User: This transposase site mixes an exposed greasy loop, arginine-rich strands and a helix with both nonpolar and acidic side chains. How can one minibinder suit all three?

Target: MTIRSRRETITFKHPVRIRGIERQLPAGGYEVVTDEEMIEGLSFASWRRIATMITVPSEGVHGATELLSIGSVDLADAQAADAQIANASAVP

Starting binder: SEAELAEAERYVARAEVIYRQVDENGEKEEDAPPIASPSKAIREVLAIFLAGDPELFLDMASSLARQNLEAARELLEAMRRIVRKARQ

The two are predicted to dock like this:
């Protein structure tokens, strides 16, 4: 059983609200950490996400961050919505 | 149904975001061997899309894109074709 963690930066061009996070997140880059487990029995290497966490600034401590658990599909949906807003809001 | 069509369109939107991110960031699946049969890999992910498992689809589509972005784009086109036919 192989478990790994992946890190990536997700950038939102507009303020975003993600299911499971009650506050609106300002536009900007956020580090996302995903724990993954290999899926067996497929013709190519594939990894199942078993935990998805986003690093956000803590409201109570200057310079501190907190790691909040979210749904991977909810994150992808937020990214898709942000992309649609960027297209509509790009009017100069 | 319109609900099923809207759900399928959400899979397409998720895949588009992921593939754009992988392409722009140059994301690769390190230590993975080259995919021996891209067409078989595409069929495996497409089966999950048709089964309606959003978390597994997202995971498999993401892995495919990091290993063979061209195959991932072929999958996306196949999904778009399915959605277009369902609208008819």
């Amino acid at each position: 059983m192989t478990i790994r963690s992946r890190r990536e930066t997700i950038t939102f061009k507009h303020p975003v609200r993600i299911r499971g996070i009650e506050r609106q997140l300002p536009a900007g880059g956020y580090e996302v950490v995903t724990d993954e487990e290999m899926i067996e029995g497929l013709s190519f290497a594939s990894w199942r996400r078993i935990a998805t966490m986003i690093t956000v600034p803590s409201e109570g401590v200057h310079g501190a961050t907190e790691l909040l658990s979210i749904g991977s599909v909810d994150l992808a949906d937020a990214q898709a919505a942000d992309a649609q807003i960027a297209n509509a809001s790009a009017v100069p | 149904s319109e609900a099923e069509l809207a759900e399928a369109e959400r899979y397409v939107a998720r895949a588009e975001v992921i593939y754009r991110q992988v392409d722009e960031n140059g994301e690769k699946e390190e230590d993975a061997p080259p995919i021996a049969s891209p067409s078989k890999a595409i069929r495996e992910v497409l089966a999950i899309f048709l089964a309606g498992d959003p978390e597994l689809f997202l995971d498999m589509a993401s892995s495919l894109a990091r290993q063979n972005l061209e195959a991932a784009r072929e999958l996306l086109e196949a999904m778009r074709r399915i959605v277009r036919k369902a609208r008819q």

Expert: Every structure and outcome here is a computed prediction, with no binding measurements behind it. Initially, binder I35, A41, V45, M60 and L64 surround F44 in the target's loop. Binder R14, V17 and L58 lie against the target's helix, while binder E27, E29 and D59 pair with its arginines.

User: Would the binder variant R20->E + E44->K + Q67->M bind better or worse than the start?

Expert: Far worse, by prediction, so the start remains the current lead. Binder E44 in helix 2 hydrogen-bonds to target S43, and binder Q67 in helix 3 to the backbone of target A45; binder R20 has no stable partner. Losing those bonds may matter, but the variant cannot be placed reliably, so its contacts are unknown.

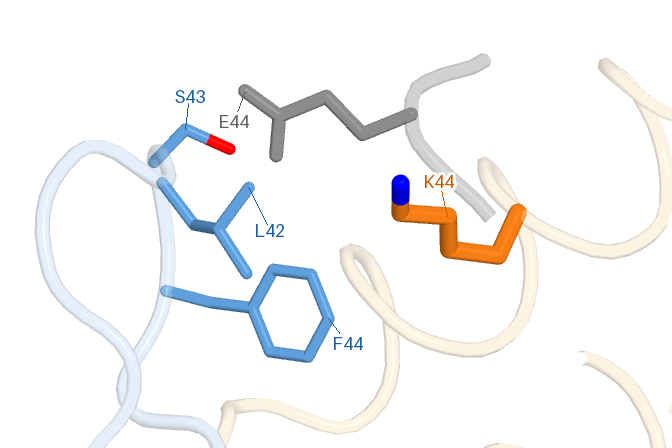
E44->K overlaid on the earlier pose near target L42, S43 and F44, with the old side chain gray, the new orange and target residues blue. Dashes in these pictures mark polar contacts in a single prediction; some don't hold up in repeat predictions, and the text doesn't count them.

User: Is binding gained or reduced with M60->L?

Expert: Gained, in the model, and this becomes the current lead. In helix 3, methionine touches target L42 and F44, whereas leucine touches only L42. Binder S63 also loses its hydrogen bond to target S46. These losses don't explain the gain; perhaps the less flexible leucine fits more easily.

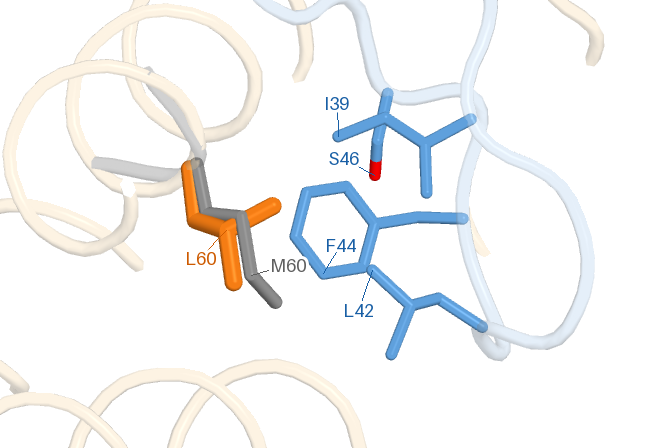
M60->L beside target I39, L42, F44 and S46.

User: What's the effect of R14->W + S39->E + S62->R on binding?

Expert: Positive, and the predicted gain is large, so all three carry forward. In helix 1, W14 trades a salt bridge with target D77 for a hydrogen bond and covers target V73, A76 and D77. Its broad ring and NH plausibly suit this mixed patch. Binder R62 rests against target R49 despite their shared charge, replacing serine's hydrogen bond, while binder position 39 stays unengaged. No single mutation can take the credit.

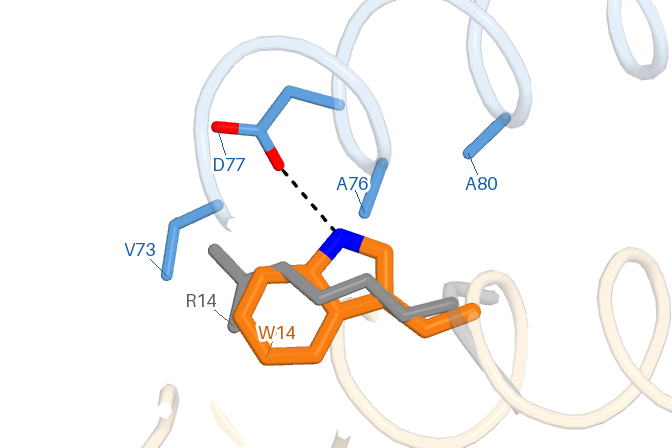
R14->W beside target V73, A76, D77 and A80.

User: Would R10->Y + K28->Y + D59->Y bind better or worse than the current lead?

Expert: Much worse, the prediction says. Binder position 10 loses its salt bridge to target D77, and loop position 28 still only grazes target R6. In helix 3, Y59 keeps the bond to target R49's backbone and adds packing with target I39 and R49, but removes a negative charge beside arginines. Lost charge pairing may outweigh the extra surface.

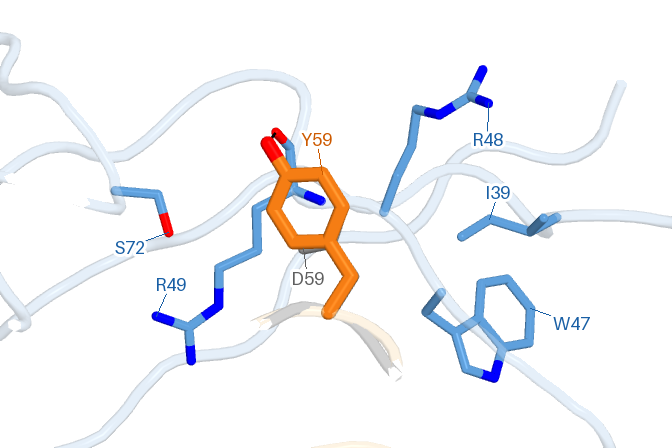
D59->Y near target I39, W47, R48 and R49.

User: Does G52->L gain or reduce binding?

Expert: It reduces predicted binding. Neither residue at this binder loop position has a lasting target contact, so the interface offers no explanation. Glycine may permit a turn that leucine strains.

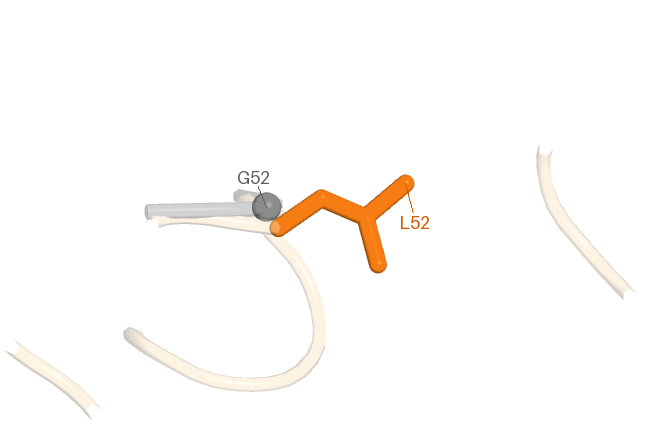
G52->L, with no target residue close enough to draw.

User: How does A13->R affect binding?

Expert: Neutral, as modelled, so the current lead stays. Both side chains in helix 1 merely brush target A80 and Q84.

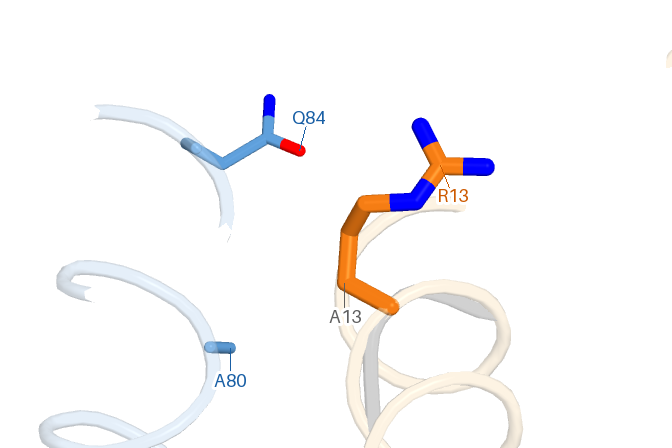
A13->R near target A80 and Q84.

User: Would A51->S bind better or worse?

Expert: Neither; it is expected to bind about the same. This helix 2 position has no consistent target partner, with or without the hydroxyl.

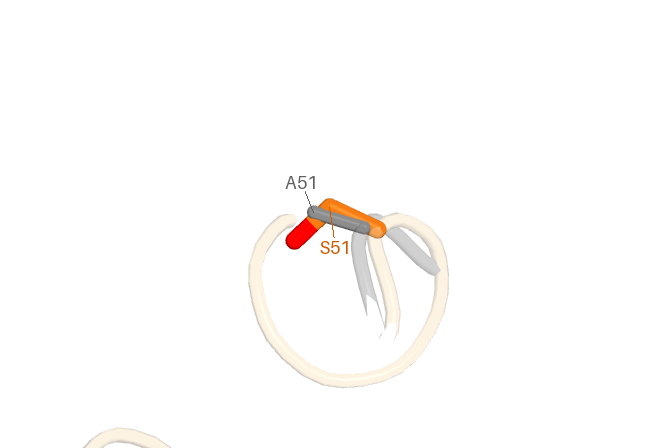
A51->S, with no target residue in drawing range.

User: Is binding gained or reduced with E29->M + L58->W + R62->E?

Expert: Sharply reduced, in the prediction. In helix 3, E62 forms a salt bridge with target R49, and W58 extends leucine's packing on target V73 and A76 to R49 and S72. However, binder loop position 29 loses its salt bridge to target R4, and binder Q21 its hydrogen bonds to target E8 and Q79. Attractive local contacts may come at the expense of the wider fit.

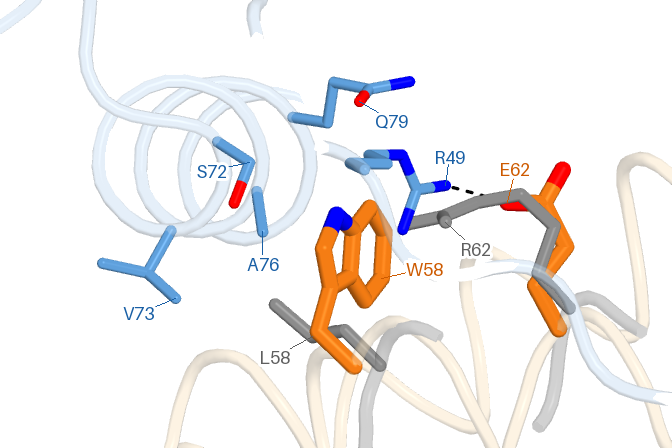
L58->W + R62->E near target R49, S72, V73 and A76.

User: What's the effect of K40->Y?

Expert: Neutral for computed binding. Lysine and tyrosine in helix 2 both lean on target S43, and the ring finds no additional partner.

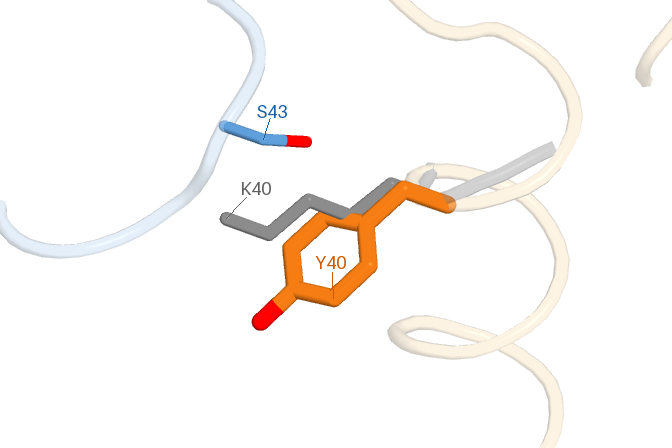
K40->Y beside target S43.

User: Would W14->Q + K40->L + K85->E bind better or worse than the current lead?

Expert: Far worse, as predicted. Binder Q14 still hydrogen-bonds to target D77 and touches A76, but loses packing against V73 and D77. Binder L40 keeps the contact with target S43, and position 85 in helix 4 remains unengaged. This suggests that tryptophan's surface matters, though the variant doesn't isolate it.

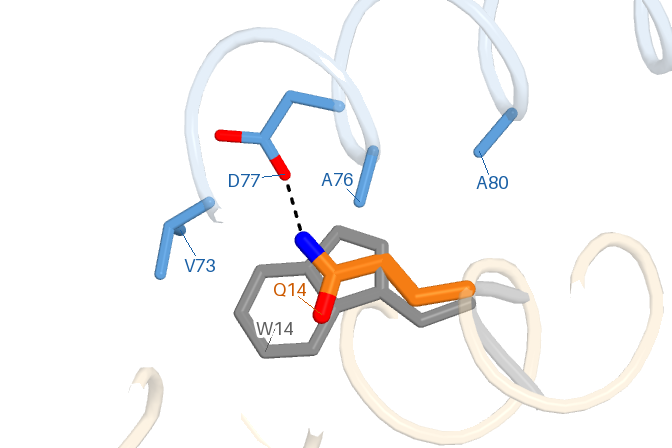
W14->Q beside target V73, A76, D77 and A80.

User: Is binding gained or reduced with Q67->W?

Expert: Neither; modelled binding is essentially unchanged. In helix 3, tryptophan gives up the hydrogen bond to target A45's backbone, still touches that residue and reaches target F44. The loss and gain may cancel.

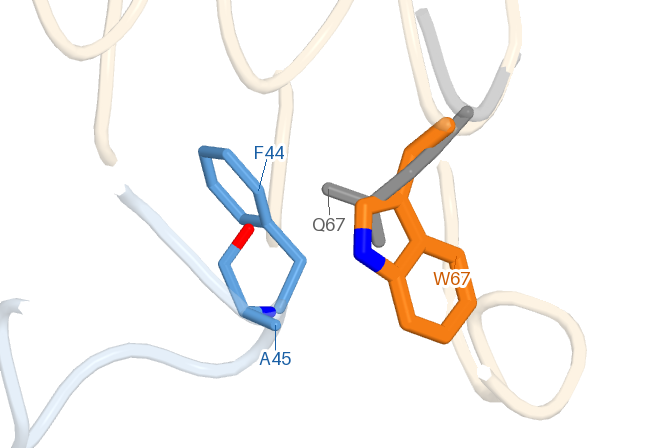
Q67->W beside target F44 and A45.

User: And the effect of R20->K?

Expert: Neutral, by prediction. Arginine in helix 1 skims target A83, while lysine sits near the like-charged target K13. Binder R66 gains a salt bridge to target E8, without evident net benefit.

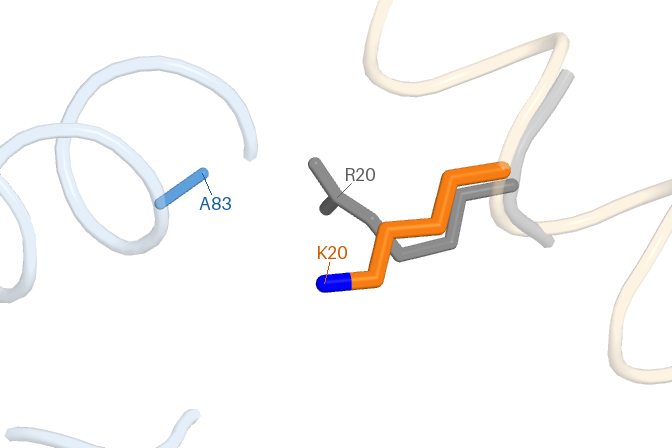
R20->K near target A83.

User: Would A13->N + V17->Y + E44->W bind better or worse?

Expert: Much worse, in the model. In helix 1, N13 and Y17 gain hydrogen bonds to target Q84 and Q79 respectively, but valine's contact with target A80 disappears, as do binder Q21's hydrogen bonds. Binder W44 retains contact with target L42 while losing glutamate's bonds to target S43. The bulky rings may disrupt well-matched polar contacts.

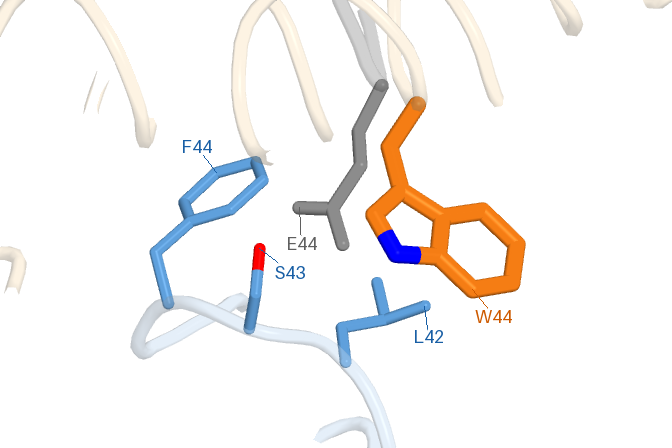
E44->W beside target L42, S43 and F44.

User: Does V17->L + L60->M + R66->L gain or reduce binding?

Expert: Predicted binding is reduced. In helix 3, L66 loses arginine's salt bridge to target E36 and its packing against target R6. Binder M60 regains target F44, yet undoes an earlier improvement. Binder L17 keeps valine's partners, but nearby binder Q21 loses its hydrogen bonds. Any of these could contribute.

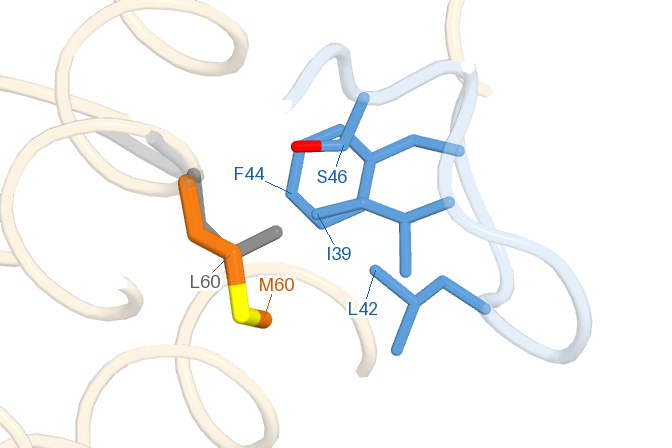
L60->M beside target I39, L42, F44 and S46.

User: What does W14->R + L60->M + R62->S do to binding?

Expert: Negative, with a large predicted drop. All three restore starting residues. Binder R14 recovers its salt bridge to target D77 as binder R10 loses its own, hinting at competition. Binder M60 again touches target F44, and binder S62 hardly reaches target R49. Since binder E39 remains, it seems insufficient alone to produce the earlier gain.

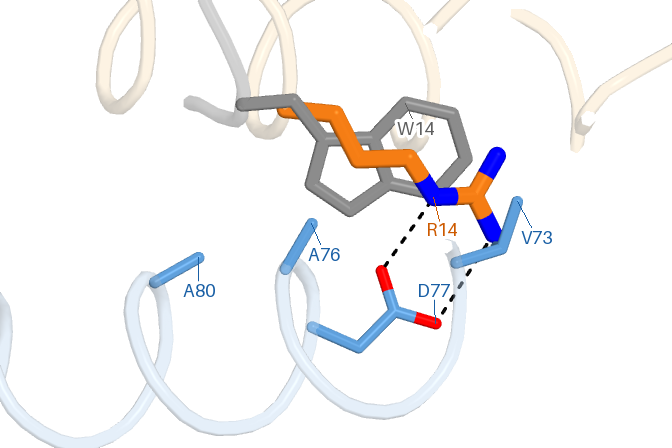
W14->R beside target V73, A76, D77 and A80.

User: Would A41->G bind better or worse than the current lead?

Expert: Neither; the prediction is about the same. Alanine in helix 2 sits against target F44, whereas glycine only grazes target S43 and F44. The methyl group appears dispensable, perhaps because other binder residues still surround that ring.

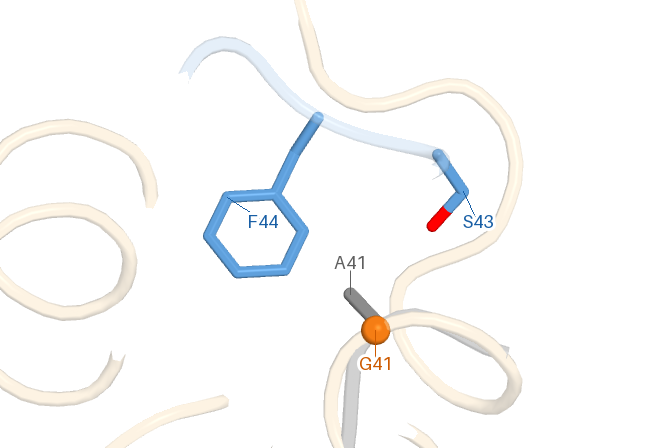
A41->G near target S43 and F44.

User: Is binding gained or reduced with V17->L + E27->H + D59->Q?

Expert: Greatly reduced, as computed. Binder Q59 still touches target R48 but loses the bond to R49's backbone, and binder L17 loses target A80. Loop residue H27 removes a binder negative charge near target E8, apparently without compensating. Binder Q21's hydrogen bonds vanish, as in every variant enlarging position 17, although none changes that position alone.

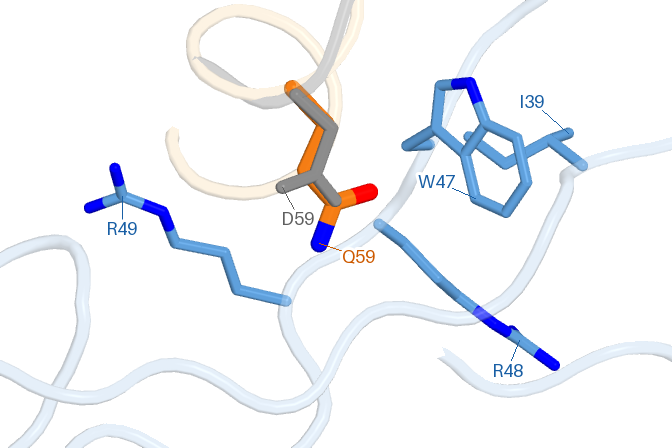
D59->Q near target I39, W47, R48 and R49.

User: What's the effect of E2->A + D23->E + D53->N?

Expert: Positive for predicted binding, making this the current lead. Binder positions 2 and 23 in helix 1 and 53 in a loop lack stable target contacts before and after. Binder E29 now lies near the like-charged target E36, so the contacts don't explain the improvement.

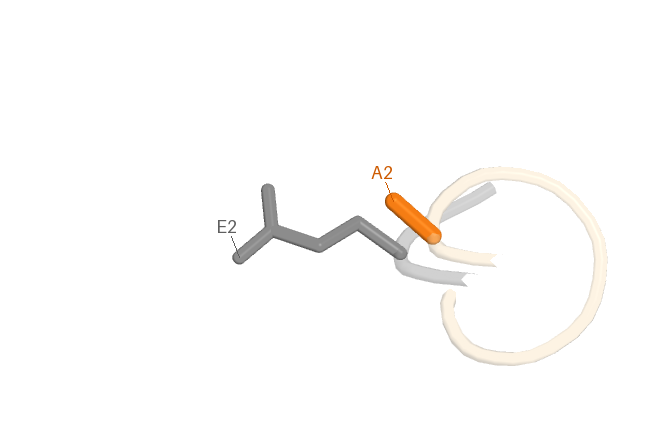
E2->A, with no target residue near enough to show.

User: Which design is best overall?

Expert: This current lead, predicted to bind far better than the start and with a confidently modelled interface. It carries E2->A + R14->W + D23->E + S39->E + D53->N + M60->L + S62->R.

Final binder: SAAELAEAERYVAWAEVIYRQVEENGEKEEDAPPIASPEKAIREVLAIFLAGNPELFLDLARSLARQNLEAARELLEAMRRIVRKARQ

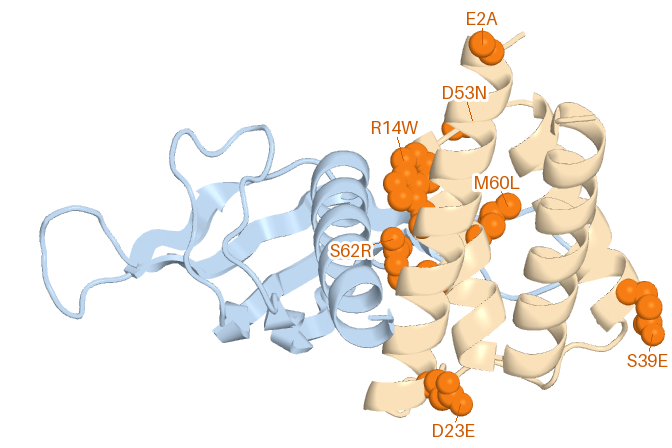
The final complex, with the target pale blue, the binder pale orange and side chains differing from the start as orange spheres.

User: What does this target want from a binder?

Expert: Against the target's helix, the predictions favor a broad, hydrogen-bonding aromatic at binder position 14, a positive R10 for target D77, compact V17 and L58, and a polar Q21 linking target E8 and Q79. Around target L42 and F44, they favor a nonpolar pocket of binder I35, V45, L60 and L64, with binder E44 bonding to target S43. Leucine over methionine at 60 is the one individually isolated gain. Along the strands, they favor acidic binder E29 and D59 together with R62 and R66.

Binder positions 13, 20, 40, 41, 51 and 67 tolerate the single mutations tried. The predictions argue against leucine in place of binder G52 and, less certainly because the mutations come in groups, against extra bulk at 17, 44 or 58 and against stripping away the charged and hydrogen-bonding partners.